# Side-chain replacements in a nanobody against a heme-binding protein

The starting design is a 114-residue nanobody (VHH) that sits against a helical surface of its target, a heme-binding protein from Alphaproteobacteria.

Target: MKSLTRQIIAPGTALEIVQTALADARGQGLEVAVAVTDPFGVLAAFGKTDGALASVGTFAQDKAYTAGLQGKSTKAFGERMASSPSLTMGLASRERFLVWGGGVSIWEGDACIGGLGVSGAQDHEDIAIAEAAIRAVGLEPR

Starting nanobody: QVQLVETGGGLVQPGGSLRLSCTASGFTGNINLMTWYRQAPGKQRELVAVIIADINKENYTDSVRGRFTISRDNTKNMVYLQMNSLKPEDTAVYYCNVFSSSSWGQGTQVTVSS

Predicted structure:
Amino acid sequence: MKSLTRQIIAPGTALEIVQTALADARGQGLEVAVAVTDPFGVLAAFGKTDGALASVGTFAQDKAYTAGLQGKSTKAFGERMASSPSLTMGLASRERFLVWGGGVSIWEGDACIGGLGVSGAQDHEDIAIAEAAIRAVGLEPR
Amino acid sequence: QVQLVETGGGLVQPGGSLRLSCTASGFTGNINLMTWYRQAPGKQRELVAVIIADINKENYTDSVRGRFTISRDNTKNMVYLQMNSLKPEDTAVYYCNVFSSSSWGQGTQVTVSS
């Protein structure tokens, strides 16, 4: 075959994930931005809590971009990039890739269909919000 | 810290019904994300149902869709799970959760046996 089929997250599902993550954060009194991309890093949905700083919006988008393209969490990607000096130095020259917690890949079965980024709280809170939102729509976080 | 109390479990025959309740306290803000999980003996905890209040949306795992209904009482910070047409495979300890909290209650046992 000369072509491939790739599953991408439906825009409606991306919106539900963002809305779920924002509802979760508001209920906890946390200020966050939330973004979902498809597996090509194209933004599918975005939102913020009222008090989220502007900087966390770009961080959330870059976390979603990173996780969606890599098919793994930004934490796991960062661990891989820290494993040798050549990877660490190589990462420093790449735009948009982020390596701290809060980016999570979105899976349906064996297919990565996008990435979710949450930014604005502590890393463990961002990760928990991201994973819960993905599970809430019946998908698997990785 | 979030505190969760599940009630309403019991022993029922196949085809029977139960209504589980969850009272949540120990937090600030409104409950906008509510879930029910269950854990059968020897299995991992699994999602059963979720409600996202801000968008008035409910989702269910396939094995309970059409039989279970999640709901909430906005005035009482309570979450419910109406379980109809119960089957032996629904036997488990049922847990609620609110937000993405790491705190869990004791759960409530549901046993479906003939």

All structures and binding effects here are computed, and experiments might show otherwise. Numbering is sequential along each chain and follows no antibody scheme.

In the nanobody's CDR1 loop, Asn32 rests on target Ala23, and Leu33 on target Thr20 and Asp24. In CDR2, Val50, Ile52 and Ile55 meet target Ala136, Thr20 and Gln19, respectively, while Asp54 and Lys57 form salt bridges with target Arg26 and Glu16. In CDR3, Phe99 covers target Gly27 and Gln28, and Ser100 hydrogen-bonds to target Asp24 and Gln28.

Each candidate carries replacements in the nanobody and is compared with the template, the best design so far.

## Asn32Gly and Asp54Glu

Following Asn32Gly and Asp54Glu, the target is predicted to be bound better than by the starting design. Glycine gives up most of the contact with target Ala23. Glu54 keeps the aspartate's contact with that alanine and its salt bridge to target Arg26, and now also lies against the arginine. The extra methylene may allow a closer fit, although either replacement could be responsible. This candidate becomes the template.

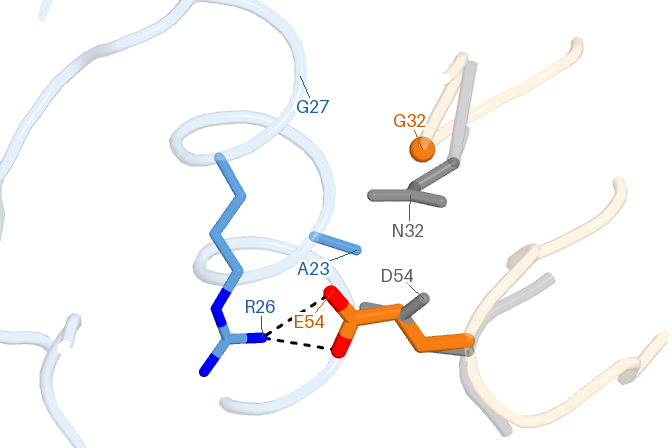
Asp54Glu and Asn32Gly, with old side chains in gray, new ones in orange, and target Ala23, Arg26 and Gly27 in blue. Throughout, dashed lines are the polar contacts of just the one model drawn; some don't hold up in repeat predictions, and the text doesn't count them.

## Gly32Tyr and Ser100Ala

When Gly32Tyr and Ser100Ala are introduced into the template, predicted binding is greatly weakened. No reliable binding arrangement emerges, so only the old contacts offer clues. Alanine lacks the hydroxyl that Ser100 presents to target Asp24 and Gln28, and tyrosine may crowd target Ala23.

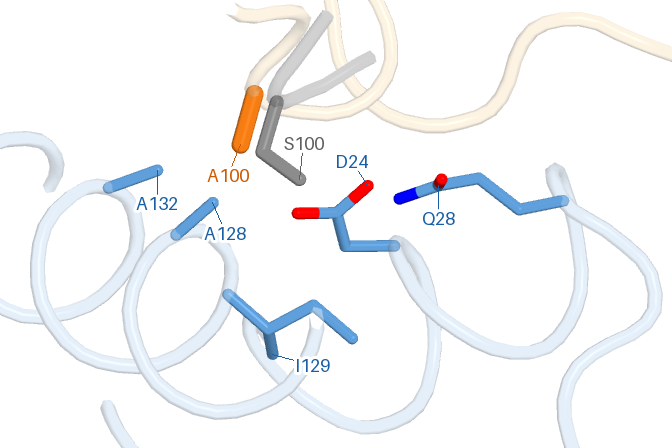
Ser100Ala near target Asp24, Gln28 and Ala128.

## Asn30Phe and Gly32Arg

The candidate with Asn30Phe and Gly32Arg is classed as reducing predicted affinity. Asn30 grazes target Gly27, whereas Phe30 finds no lasting partner. Arg32 reaches across target Ala23, Arg26 and Gly27, yet the added contact does not yield a better design. Positive charge close to target Arg26 and an unpartnered aromatic ring are both possible costs.

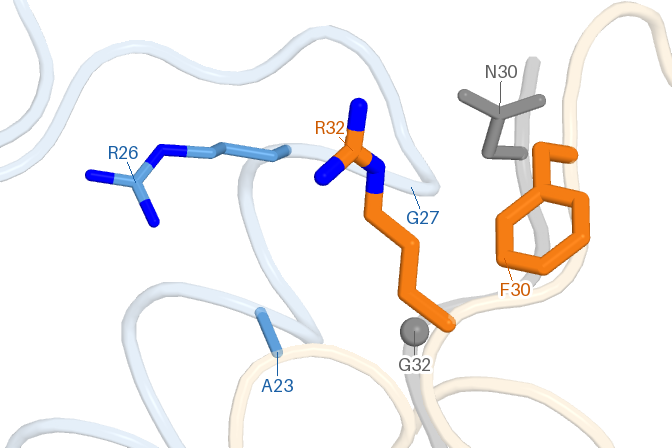
Gly32Arg and Asn30Phe with target Ala23, Arg26 and Gly27.

## Gly32Arg, Ile55Val, Lys57Arg and Ser100Val

According to the structural model, combining Gly32Arg, Ile55Val, Lys57Arg and Ser100Val sharply decreases binding. The nanobody's placement becomes uncertain. Arg57 retains the charge that pairs with target Glu16, and Val55 trims the side chain facing target Gln19. Val100 is less conservative, putting a branched, nonpolar group at the hydrogen-bonding site by target Asp24 and Gln28, though its effect is not isolated.

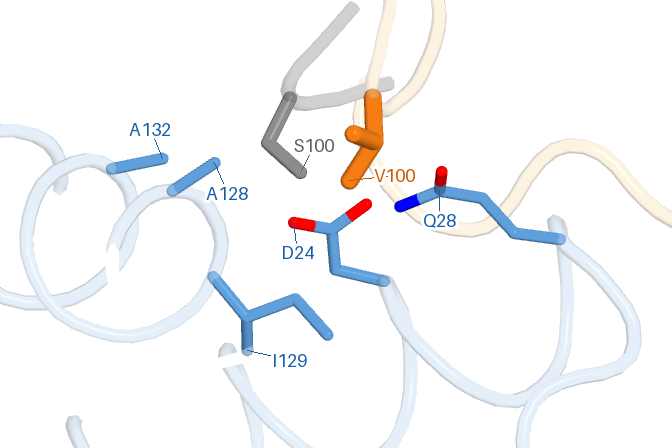
Ser100Val, overlaid on the template's pose, with target Asp24, Gln28 and Ala128.

## Gly32Arg and Leu33Val

Gly32Arg with Leu33Val can be called a heavy loser for predicted binding. The complex has no dependable geometry. Since Arg32 still reaches the target when paired with Phe30, suspicion falls on valine, which may be too short to cover target Thr20 and Asp24 as leucine does.

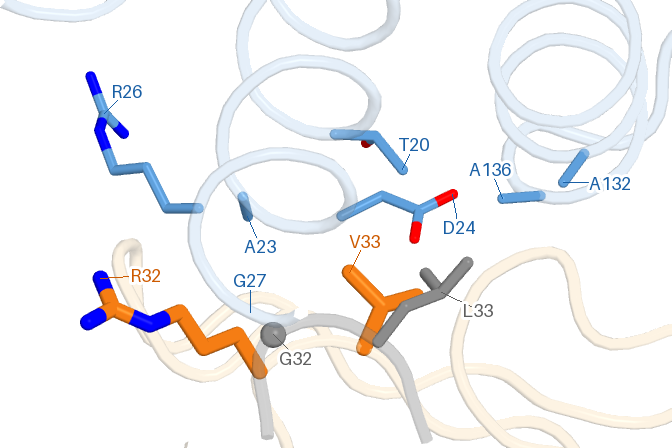
Leu33Val and Gly32Arg near target Thr20, Ala23, Asp24 and Arg26.

## Gly32Val, Leu33Gln, Ile52Leu and Ser100Asn

Modelled binding under Gly32Val, Leu33Gln, Ile52Leu and Ser100Asn is severely impaired. The new contacts cannot be assigned. In the template, Leu33 and Ile52 both lean on target Thr20, and this candidate makes one polar while reshaping the other. Asn100 can form hydrogen bonds but may not fit serine's space beside target Ala128.

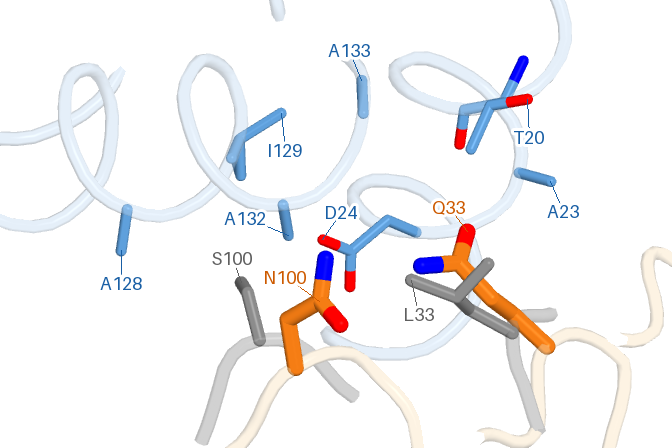
Ser100Asn and Leu33Gln, overlaid on the template's pose, with target Thr20, Asp24 and Ala128.

## Ile52Lys, Glu54Ala, Ile55Val and Phe99Leu

Following Ile52Lys, Glu54Ala, Ile55Val and Phe99Leu, the target is expected to be bound far worse than by the template. No convincing complex forms in the model. Alanine cannot keep the salt bridge to target Arg26, lysine brings charge to the contact with target Thr20, and smaller side chains face target Gln19, Gly27 and Gln28. Any of these could contribute.

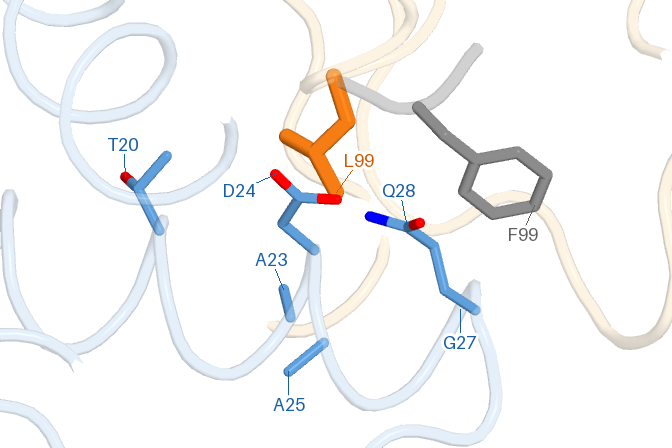
Phe99Leu near target Asp24, Gly27 and Gln28.

## Gly29Arg and Gly32Ser

When Gly29Arg and Gly32Ser enter the template, computed binding is weakened. Both gain contacts: Arg29 lies against the target's Gly27 and Gly29, and Ser32 hydrogen-bonds to the backbone of target Ala23. Elsewhere, however, nanobody Glu54 no longer lies against target Arg26, and nanobody Asn59 loses a hydrogen bond that the template makes to target Glu16. The gains in CDR1 appear to come at the expense of CDR2.

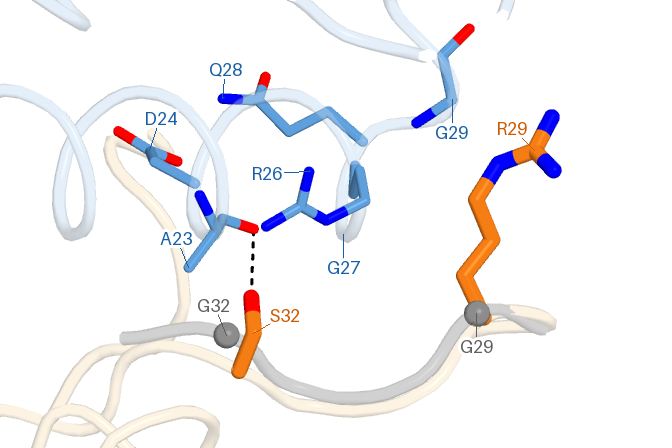
Gly29Arg and Gly32Ser with the target's Ala23, Gly27 and Gly29.

## Gly29Ala, Leu33Ile, Ile55Phe and Asn59Tyr

The combination of Gly29Ala, Leu33Ile, Ile55Phe and Asn59Tyr is predicted to be strongly affinity-reducing. Its position on the target is unresolved. The template's Asn59 hydrogen-bonds to target Glu16 and the backbone of target Ala136, a link that the much longer tyrosine is unlikely to reproduce. Altered shapes at nanobody positions 33 and 55 may add to the loss.

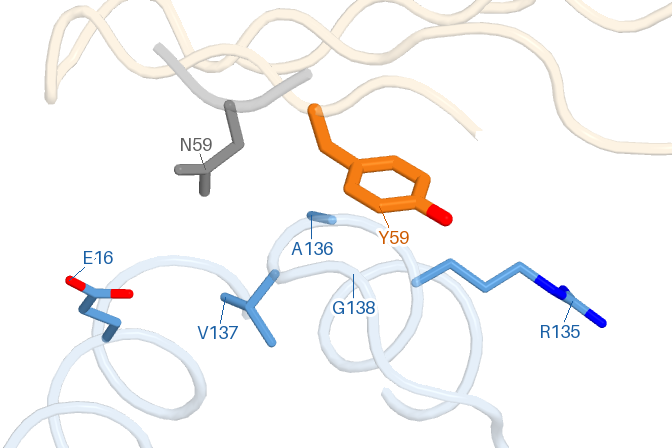
Asn59Tyr near target Glu16, Arg135 and Ala136.

## Gly29Lys, Gly32Tyr, Leu33Phe and Ile52Pro

According to the model, Gly29Lys, Gly32Tyr, Leu33Phe and Ile52Pro together greatly decrease binding. Without a trustworthy structure, the reasons are tentative. The aromatic rings may crowd the target helix around Thr20, Ala23 and Asp24, while proline may distort the CDR2 backbone.

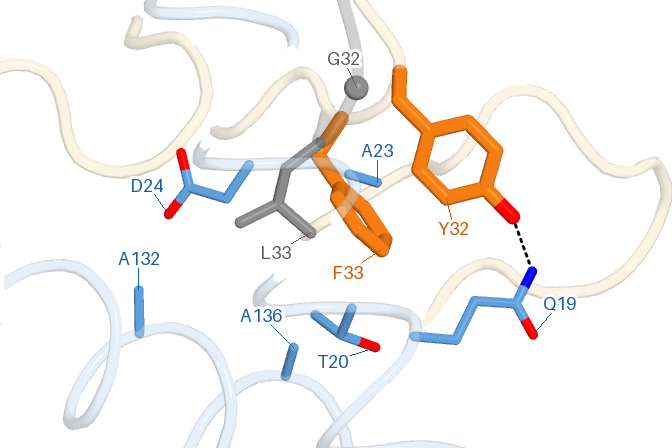
Leu33Phe and Gly32Tyr with target Thr20, Ala23 and Asp24.

## Asn30Thr and Phe99Asn

Asn30Thr with Phe99Asn counts as a winner for predicted binding. Where Asn30 only brushes target Gly27, Thr30 makes a backbone-to-backbone hydrogen bond with it. Asn99 preserves phenylalanine's contact with target Gly27 and Gln28, hydrogen-bonds to the backbone of the former, and uses its own backbone to bond to the latter. Nanobody framework residue Leu47 also meets target Arg135.

Having no side chain, glycine leaves its backbone accessible, which may explain why polar partners suit this spot. Both replacements pass into the template, their separate contributions unknown.

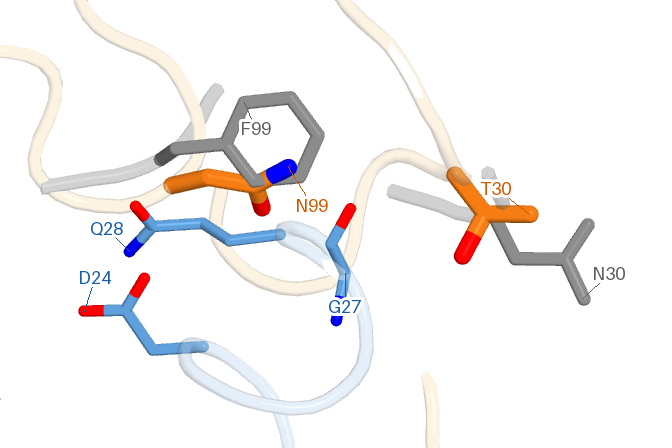
Phe99Asn and Asn30Thr with target Asp24, Gly27 and Gln28.

## Gly32Ser and Val50Pro

Predicted binding under Gly32Ser and Val50Pro is severely impaired. The nanobody finds no well-defined seat. Ser32 allows one in the earlier pairing with Arg29, so proline is the likelier cause: lacking an amide hydrogen, it may disturb the strand that holds Val50 against target Ala136.

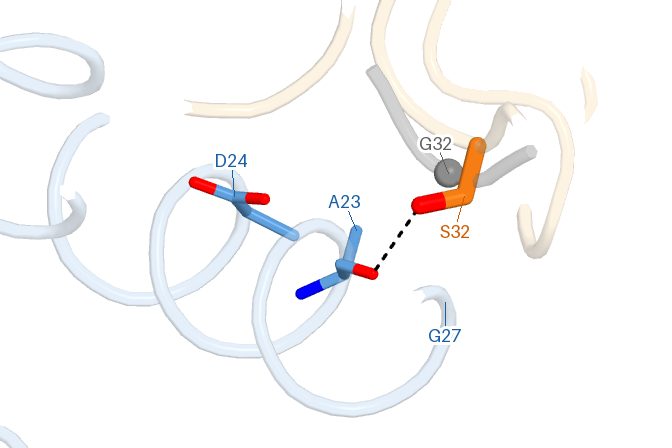
Gly32Ser near target Ala23, Asp24 and Gly27.

## Met34Leu, Ile52Thr, Glu58Ile and Ser102Pro

Following Met34Leu, Ile52Thr, Glu58Ile and Ser102Pro, the target is predicted to be bound better than by the template. Thr52, branched at its beta carbon like isoleucine, stays against target Thr20. The other three positions make no persistent contact with the target before or after, so the contacts do not explain the gain. All four replacements are carried into the template.

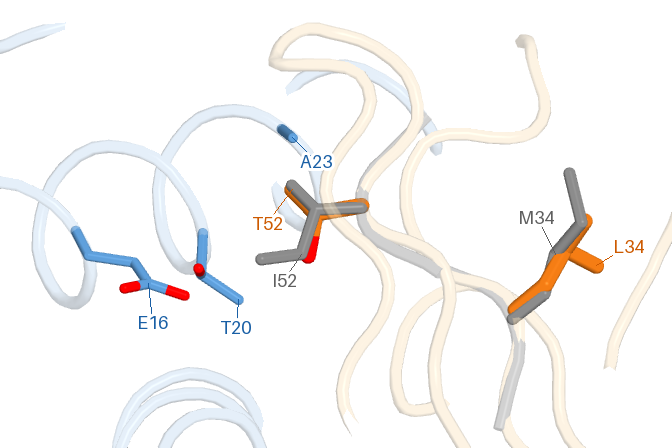
Ile52Thr and Met34Leu with target Glu16, Thr20 and Ala23.

## Gly32Arg, Val50Thr, Asn59Glu and Ser100His

When Gly32Arg, Val50Thr, Asn59Glu and Ser100His are introduced, modelled binding is much weaker. The new interface cannot be placed with confidence. Glu59 may repel target Glu16, Thr50 adds polarity opposite target Ala136, and histidine may be too large for serine's site among target Asp24, Gln28 and Ala128.

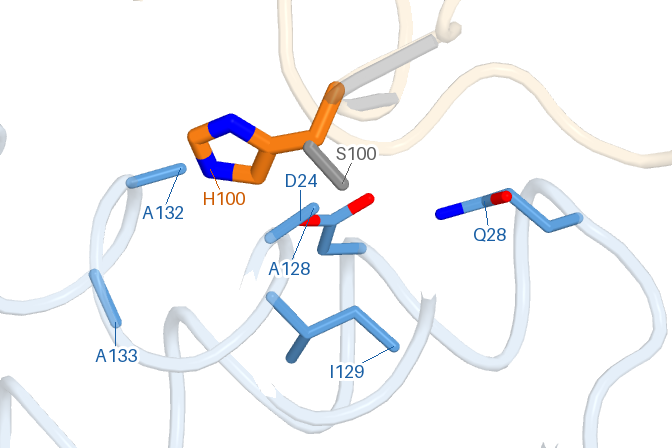
Ser100His, overlaid on the template's pose, with target Asp24, Gln28 and Ala128.

## Glu54Asp and Asn99Pro

The pair Glu54Asp and Asn99Pro is classed as greatly reducing predicted affinity. No credible docking arrangement results. Asp54 pairs with target Arg26 in the starting design, which makes proline the stronger suspect. It has neither asparagine's side-chain amide nor a backbone amide hydrogen, and probably forfeits hydrogen bonds to target Gly27 and Gln28.

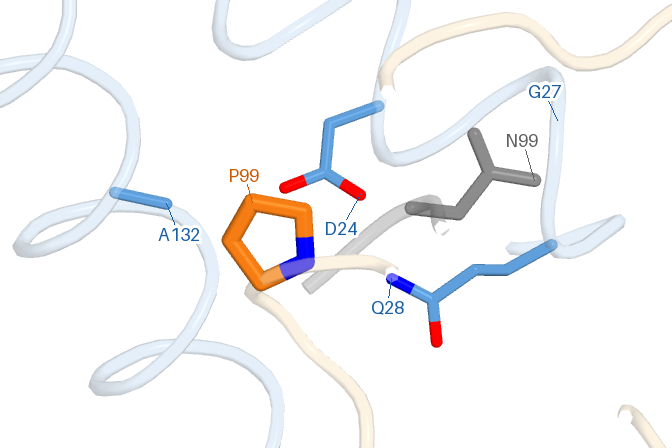
Asn99Pro, overlaid on the template's pose, with target Asp24, Gly27 and Gln28.

## The resulting design and the target's preferences

The best design carries Asn30Thr, Asn32Gly, Met34Leu, Ile52Thr, Asp54Glu, Glu58Ile, Phe99Asn and Ser102Pro, and is predicted to bind far better than the starting nanobody.

Final nanobody: QVQLVETGGGLVQPGGSLRLSCTASGFTGTIGLLTWYRQAPGKQRELVAVITAEINKINYTDSVRGRFTISRDNTKNMVYLQMNSLKPEDTAVYYCNVNSSPSWGQGTQVTVSS

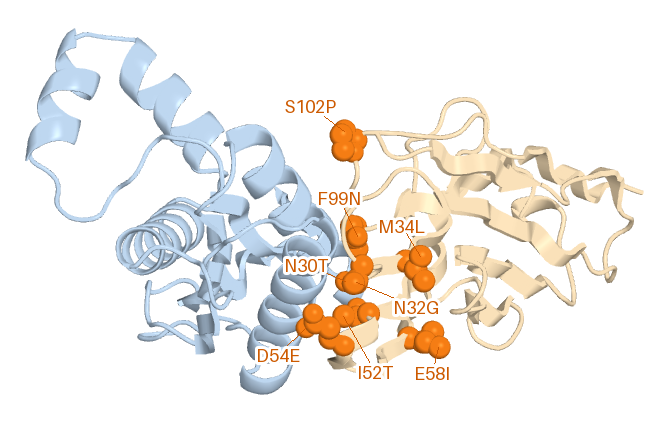
The final complex, with the target in pale blue, the nanobody in pale orange, and side chains that differ from the start as orange spheres.

The predictions favor compact hydrogen-bonding partners for target Asp24, Gly27 and Gln28, supplied by nanobody Asn99, Ser100 and the backbone of Thr30. Alongside these, they favor moderately sized aliphatic side chains: Leu33 against target Thr20 and Asp24, Val50 against target Ala136, Ile55 against target Gln19, and Leu47 against target Arg135. Threonine or isoleucine serves at nanobody position 52. An acidic residue at position 54 complements target Arg26, and the neutral amide of Asn59 links target Glu16 and Ala136.

The predictions disfavor candidates that replace nanobody Gly32, Leu33, Asn59 or Ser100, or put proline at contact positions 50, 52 or 99. Because these replacements always accompany others, each caution is an inference. Overall, the models favor keeping glycine at position 32 and preserving the hydrogen bonds across the loops over adding bulk to gain contact.